The surface our binder covers is mostly helical, with some loop, and it mixes aromatic and aliphatic side chains with a few charges. It belongs to a DUF3231 family protein from Mesobacillus.

Here is the target: MDMENNHVHIKLTTAEIATLWRTYIQNTAVRCFYKYFLQYLQDEEIKSIIKETVVLVETVIGKVETIFEKENFPIPKGFSDKDIDLSAPALYTDLFALSFLYRGGQVIIPQYANTLSRVTRIDIYNFYGVFKQ

And here is our 63-residue starting minibinder: PPIDDFPEIVREIANSENFVDNIFDIIDVFTDVFIEADSEEEVEYILEQFEEYKEALDEYFSQ

Modelled complex:
């Protein structure tokens, strides 16, 4: 028994930490893109979808931060508006934003499902399992 | 590959019609290296290199 008095604390594996790191970095980057798109999008239905997605993204970021804090792993700085200032004109159509939403779903959700095969701790398994719905 | 090569990578991303996929691809490259890290020192190095990549990206988009 360690410092928690009544529990055996099983450390995160390097693969678990790296996968959580990827989740954090990806979601901070996605958050920057979505915040930027909301400044330029004209289609209210697309904007509504992005606003809902940002809520989920911020929830995921916060949950990963909580896990890192409990495990004494330094929280990565991630992407912020300072790192991704997308001023280039070629990136700013409603069609581009819709393509981004579609590609994000095709890349990120399968990665979470694939991660379940690499996870040994039940709390991390449950974290990624939530996204099956 | 050293992080000093990333200004060229960032330029290719900015000029690519697959810009979103290239960002995810770079994150996956760093993740693959991170998964294989054998020490806290190697993890710290990887994270420092990622911060340098982000700084290069920010400078590219800010010009």
């Amino acid at each position: 028994m360690d410092m928690e008095n009544n529990h055996v604390h099983i450390k995160l594996t390097t693969a678990e930490i790296a996968t959580l790191w990827r989740t954090y970095i990806q979601n901070t980057a996605v958050r920057c893109f979505y915040k930027y798109f909301l400044q330029y999008l004209q289609d209210e239905e697309i904007k509504s979808i992005i606003k809902e997605t940002v809520v989920l993204v911020e929830t995921v970021i916060g949950k990963v931060e909580t896990i890192f804090e409990k495990e004494n792993f330094p929280i990565p700085k991630g992407f912020s508006d300072k790192d991704i200032d997308l001023s280039a004109p070629a990136l700013y159509t409603d069609l581009f934003a819709l393509s981004f939403l579609y590609r994000g779903g095709q890349v990120i959700i399968p990665q979470y499902a694939n991660t379940l095969s690499r996870v040994t701790r039940i709390d991390i398994y449950n974290f990624y399992g939530v996204f099956k719905q | 590959p050293p992080i000093d090569d990333f200004p060229e990578i960032v330029r290719e991303i900015a000029n690519s019609e697959n810009f979103v996929d290239n960002i995810f691809d770079i994150i996956d490259v760093f993740t693959d290296v991170f998964i294989e890290a054998d020490s806290e020192e190697e993890v710290e190095y990887i994270l420092e290199q990622f911060e340098e990549y982000k700084e290069a990206l920010d400078e590219y988009f800010s010009q």

Every structure and outcome here comes from computing and assessing modelled interfaces, and none is measured. Each mutant carries swaps in the binder and is compared with the current lead, initially the starting design.

## Mutant 1

We begin with p.Phe30Ile/p.Phe50Leu/p.Asp58Tyr. Both binder phenylalanines rest against the target's Trp21, Phe50 also meets its Ile25 and Phe79, and Asp58 lies against its Asp83. Under this variant, interaction is predicted to be strongly disfavoured. No reliable pose emerges. Losing both rings around Trp21 may be responsible, but we cannot separate the swaps.

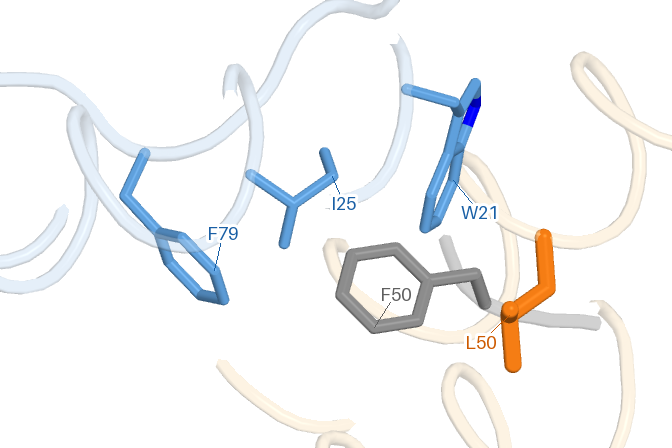
Here is p.Phe50Leu, old side chain gray and new one orange, with target Trp21, Ile25 and Phe79 in blue. Only one of the repeated predictions is pictured each time, with dashes for its possible hydrogen bonds; the description keeps to bonds found in a majority of the models.

## Mutant 2

In p.Phe24Leu/p.Leu47Val/p.Phe50Arg, the original side chains touch the target's Val30, Trp21 and Trp21/Ile25/Phe79 patch, respectively. With these swaps, predicted affinity falls sharply. The binder finds no convincing placement, plausibly because two hydrophobic groups shrink while a charge enters a greasy patch.

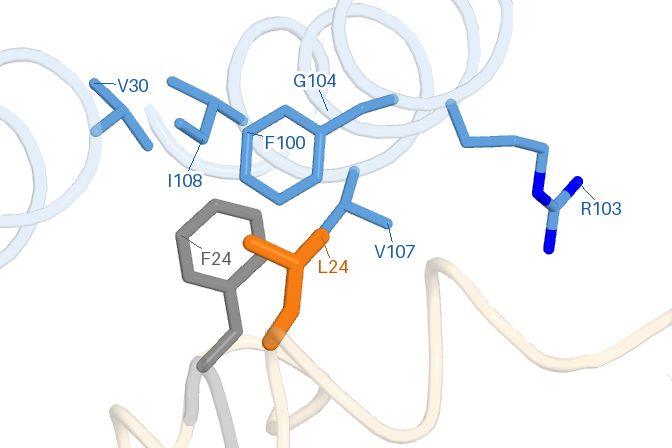
We see p.Phe24Leu with target Val30, Phe100 and Arg103.

## Mutant 3

Next, p.Phe61Ser replaces a helix 3 ring that leans on the target's Leu86. Our model estimates that this boosts binding, so it becomes the current lead. Ser61 meets the target's Asp85, and binder Ile27 gains contact with target Phe79. Perhaps a small polar residue suits this acidic edge and lets helix 2 settle.

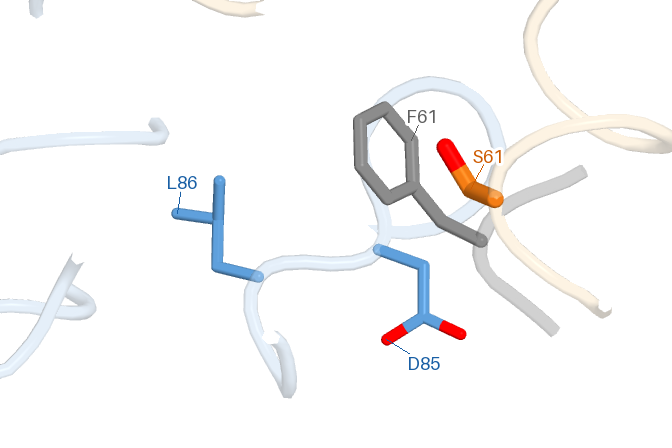
This is p.Phe61Ser beside target Asp85 and Leu86.

## Mutant 4

Now take p.Thr31Ala/p.Phe34Ile/p.Ser62His. Thr31 touches the target's Arg22, Phe34 spans its Thr14, Ile17, Ala18 and Trp21, and Ser62 grazes its Asp85. Note that this combination is expected to weaken the complex greatly. The pose shifts, Ile34 misses Thr14, and binder Ile27 trades target Phe79 for Trp21. The shorter side chain at 34 is one suspect.

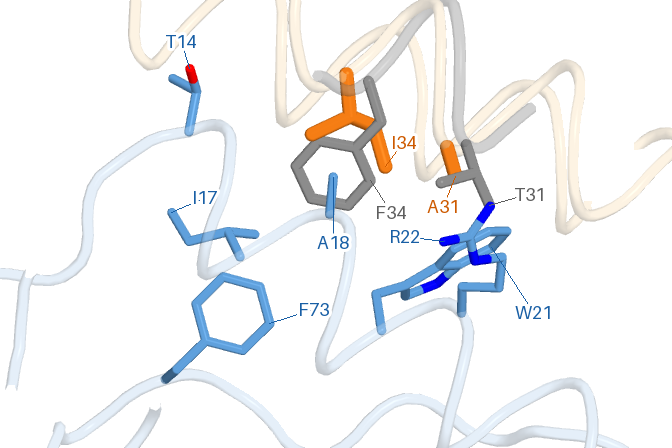
Both p.Phe34Ile and p.Thr31Ala appear with target Thr14, Ile17, Ala18, Trp21 and Arg22.

## Mutant 5

Here p.Phe34Ile comes alone, replacing the ring that stretches from the target's Thr14 to Trp21. Under this variant, the modelled interaction is heavily disfavoured. Ile34 keeps Ala18 and Trp21 but loses Thr14 and Ile17. Hydrophobicity alone seems insufficient: a branched side chain lacks the ring's reach.

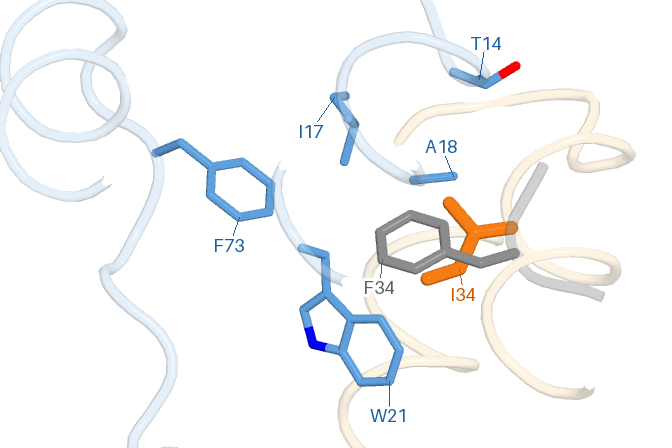
The view shows p.Phe34Ile among target Thr14, Ile17, Ala18, Trp21 and Phe73.

## Mutant 6

Consider p.Ile23Val/p.Phe24Glu/p.Lys54Val. On the target, Ile23 touches Phe33, Phe79 and Ile84, while Phe24 covers Ala29, Val30, Phe33 and Phe100. Lys54 lies along target Phe79 and Asp83 and hydrogen-bonds to the Gly78 backbone. In this event, affinity is predicted to drop steeply. No dependable pose remains. Burying a carboxylate could be costly, as could losing lysine's hydrogen bond.

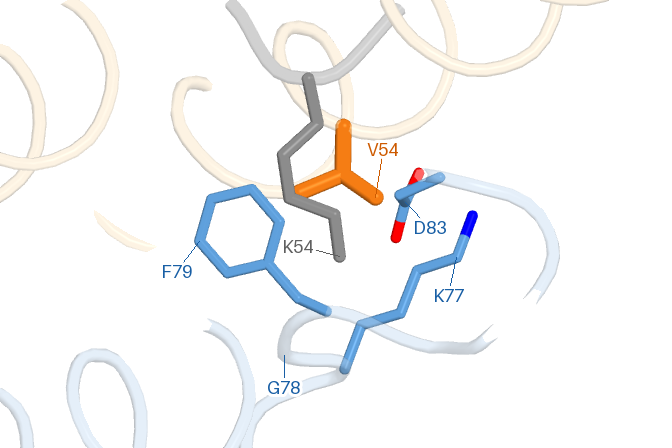
Here p.Lys54Val sits near target Gly78, Phe79 and Asp83.

## Mutant 7

With p.Thr31Ala alone, we trim a residue resting on the target's Arg22. Our model estimates essentially unchanged binding, and the current lead stays. Alanine still reaches Arg22, suggesting that threonine's hydroxyl adds little.

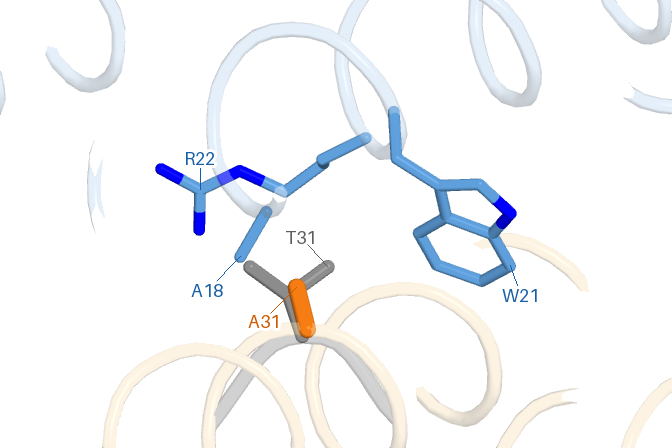
We see p.Thr31Ala with target Ala18, Trp21 and Arg22.

## Mutant 8

Next comes p.Ile23Val/p.Leu47Glu/p.Asp58Asn. Ile23 meets the target's Phe33, Phe79 and Ile84, Leu47 its Trp21, and Asp58 its like-charged Asp83. These swaps are expected to leave the complex much weaker. Val23 retains only Phe33, Glu47 hydrogen-bonds to Trp21, and binder Asp21 loses its salt bridge to target Arg103. These losses probably outweigh the new bond and any relief of repulsion by Asn58.

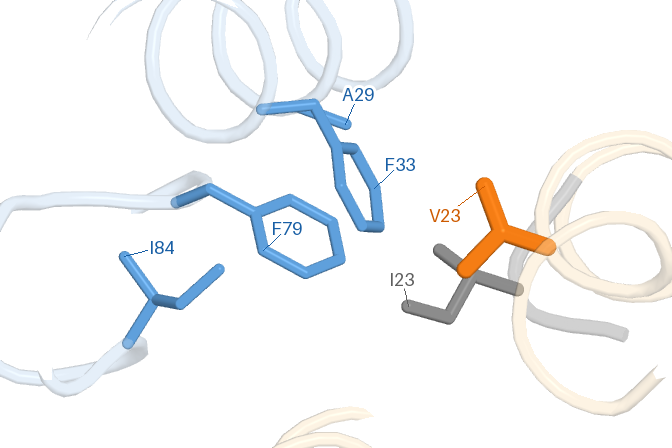
This is p.Ile23Val among target Ala29, Phe33, Phe79 and Ile84.

## Mutant 9

In p.Phe34Asp, an acid replaces the ring covering the target's Thr14, Ile17, Ala18 and Trp21. Under this variant, interaction is predicted to be severely disfavoured. The model cannot place the binder with confidence. Aspartate is short and charged, presumably a poor match for this broad, largely nonpolar patch.

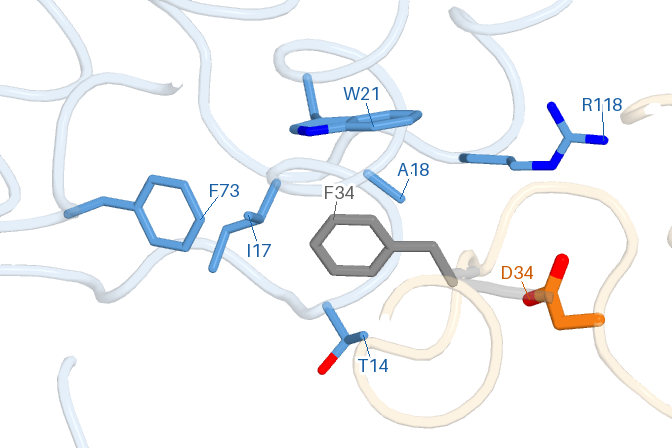
Laid onto the earlier pose, p.Phe34Asp appears with target Thr14, Ile17, Ala18 and Trp21.

## Mutant 10

Now for p.Val20Pro/p.Thr31Ala/p.Ser62His. Val20 sits against the target's Phe33, Phe96 and Phe100, Thr31 against its Arg22, and Ser62 just brushes its Asp85. With these swaps, predicted affinity increases, and all three enter the current lead. Pro20 and Ala31 keep the same partners, while His62 makes no lasting contact, so the contacts do not explain the gain.

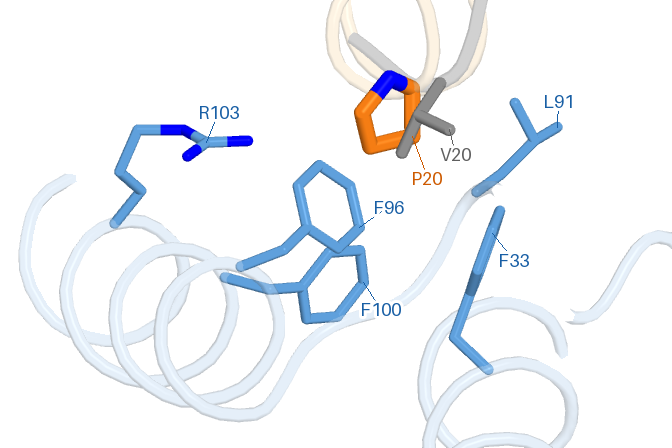
The view shows p.Val20Pro against target Phe33, Phe96 and Phe100.

## Mutant 11

In p.Asp21Glu/p.Glu51Gln/p.Asp58Ser, Asp21 starts salt-bridged to the target's Arg103, while Glu51 and Asp58 skim its Lys77 and Lys82. Our model estimates about the same binding, so we keep the current lead. Glu21 lies against target Phe96 and Arg103 without the bridge, and Gln51 hydrogen-bonds to the Lys77 backbone. The changes may offset each other.

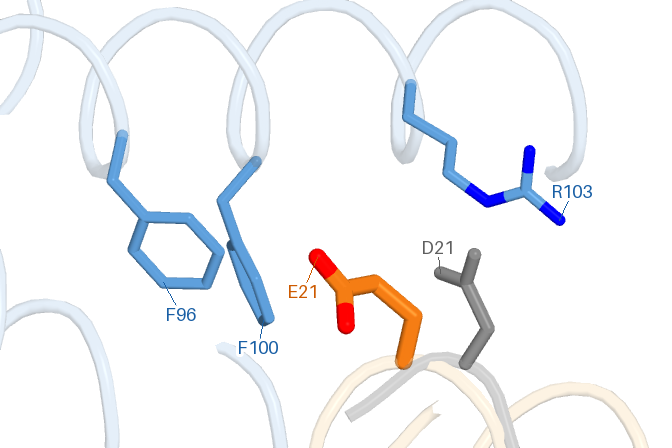
Here is p.Asp21Glu beside target Phe96, Phe100 and Arg103.

## Mutant 12

We revisit p.Phe34Ile in this newer background, where the ring still covers the target's Thr14, Ile17, Ala18 and Trp21. Note that the swap is expected to weaken the complex. Ile34 misses Thr14, and binder Pro20 loses target Phe96. Binder Ile27 and Ala31 pick up target Trp21, apparently without making up for the ring.

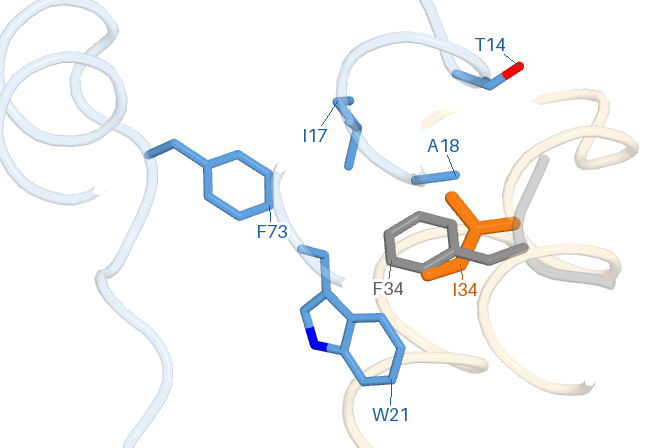
We see p.Phe34Ile with target Thr14, Ile17, Ala18 and Trp21.

## Mutant 13

Take p.Pro20Ile/p.Asp28Asn/p.Glu51Gln. Pro20 touches the target's Phe33, Phe96 and Phe100, and Glu51 grazes its Lys77. Asp28 forms a salt bridge with target Arg22 and hydrogen bonds with Gln26 and Gln111. Under this variant, the computed interaction is disfavoured. Ile20 loses Phe33, and Asn28 keeps the hydrogen bonds but not the bridge. The missing charge is a plausible cause, though it is not isolated.

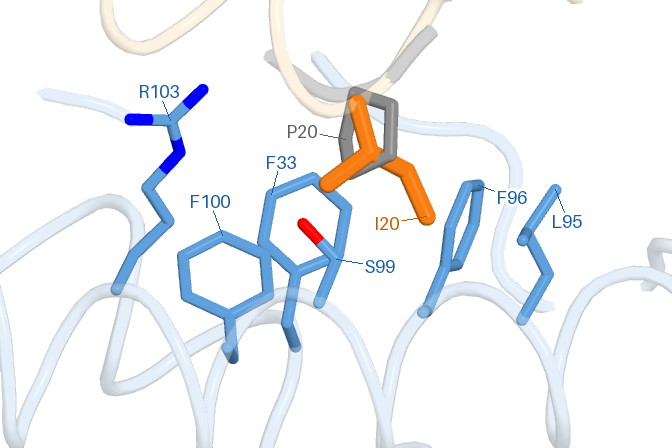
This is p.Pro20Ile near target Phe33, Phe96 and Phe100.

## Mutant 14

In p.Asp5Glu/p.Asp21Glu/p.Glu51Gln, Asp5 of helix 1 has no stable target partner, Asp21 pairs with target Arg103, and Glu51 brushes target Lys77. In this event, predicted affinity stays roughly put, as does the current lead. Glu5 remains uninvolved, Glu21 keeps the salt bridge, and Gln51 bonds to the Lys77 backbone. Either acid seems acceptable at 21.

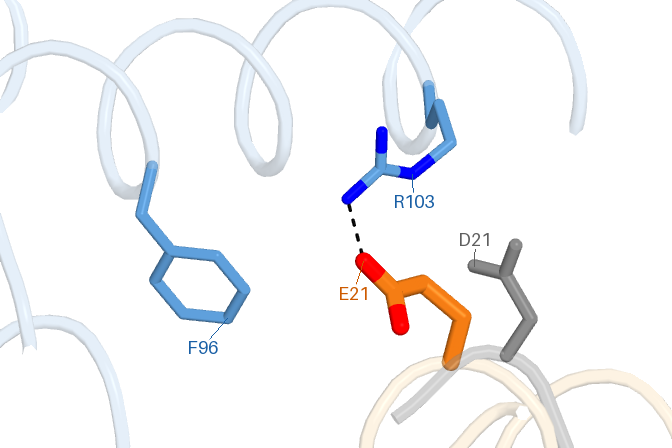
Here p.Asp21Glu appears with target Phe96 and Arg103.

## Mutant 15

Next is p.Pro20Ile/p.Phe30Thr/p.Ile35Ala. Pro20 meets the target's Phe33, Phe96 and Phe100, Phe30 its Trp21, and Ile35 its Ala15 and Ala18. Our model estimates improved binding, making this the current lead. Ile20 keeps Phe33 and Phe96, Thr30 keeps Trp21, and Ala35 keeps Ala15. Binder Ile27 and Ala31 gain target Arg22 and Trp21, respectively. Less bulk may let helix 2 sit closer, though no single swap can claim the credit.

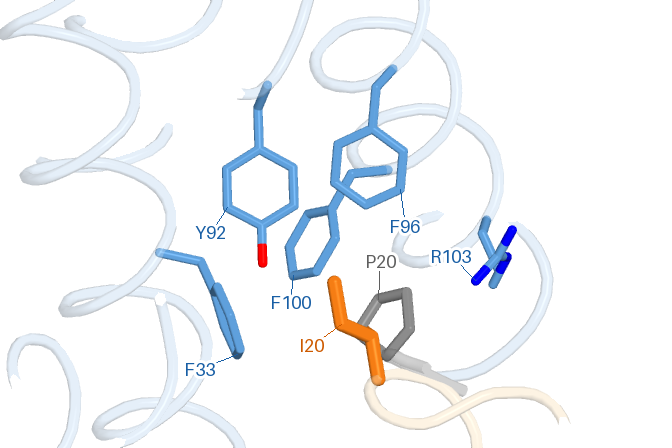
The view shows p.Pro20Ile with target Phe33, Phe96 and Phe100.

## Mutant 16

Consider p.Phe24Trp/p.Phe34Ala/p.Asp58Val. Phe24 touches the target's Ala29, Val30 and Phe100, Phe34 fills its Thr14/Ile17/Ala18/Trp21/Phe73 patch, and Asp58 has no steady partner. These swaps are expected to weaken the complex markedly. The pose moves, Trp24 trades Ala29 for Gln26, Val58 meets target Asp83, and Ala34 only skims Thr14 and Ala18. Emptying that patch probably matters, and tryptophan's bulk may contribute.

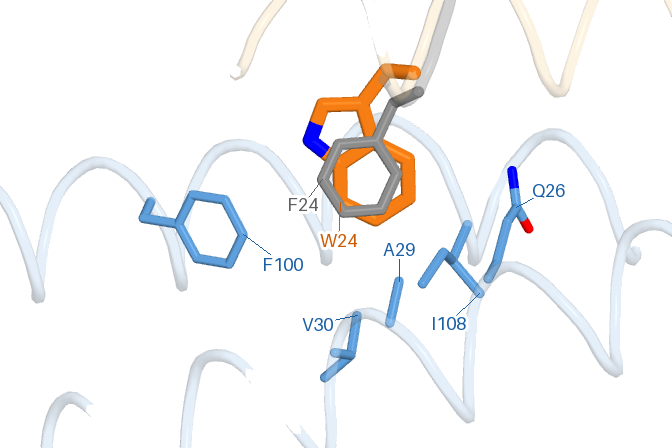
We see p.Phe24Trp among target Gln26, Ala29, Val30 and Phe100.

## Mutant 17

Here p.Glu51Gln alone neutralizes a side chain that grazes the target's Lys77. Under this variant, interaction is predicted to be essentially unaffected, and the current lead stands. Gln51 makes the same glancing contact, so this charge seems to matter little.

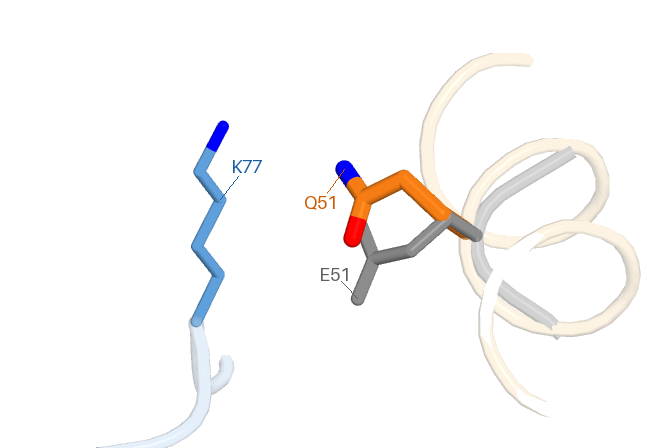
This is p.Glu51Gln beside target Lys77.

## What this surface asks for

The best design overall is mutant 15, which carries p.Val20Ile/p.Phe30Thr/p.Thr31Ala/p.Ile35Ala/p.Phe61Ser/p.Ser62His. It is predicted to bind far better than the start, with a confidently modelled interface.

Its sequence is: PPIDDFPEIVREIANSENFIDNIFDIIDVTADVFAEADSEEEVEYILEQFEEYKEALDEYSHQ

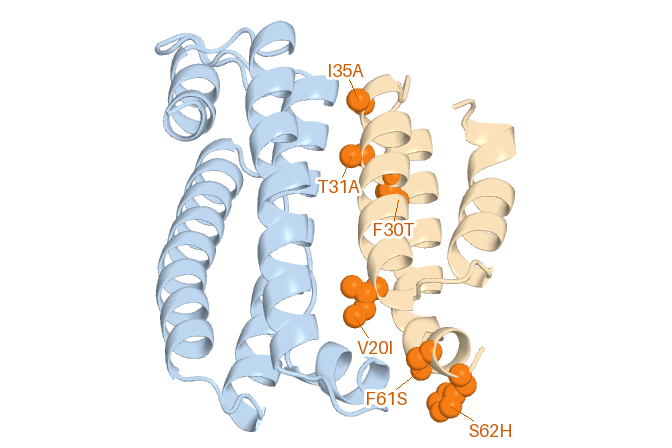
The whole complex shows the target in pale blue and the binder in pale orange, with side chains that differ from the start as orange spheres.

The predictions most clearly favour phenylalanine at binder position 34, spanning the target's patch from Thr14 to Trp21 and Phe73. They also favour hydrophobic residues at 20, 23, 24 and 27, facing target Ile25, Val30 and the neighbouring phenylalanines, plus Leu47 and Phe50 against target Trp21, although that evidence comes from combined swaps or contacts alone.

Among polar contacts, the favoured design keeps an acid at 21 for target Arg103, Asp28 for target Arg22, Gln26 and Gln111, and Lys54 for the target's Gly78 backbone and Asp83. Small side chains suit binder positions 30, 31, 35 and 61, while 51 accepts glutamate or glutamine. Above all, the predictions argue against shrinking Phe34 or putting charges where the binder meets nonpolar surface, at 24, 34, 47 and 50.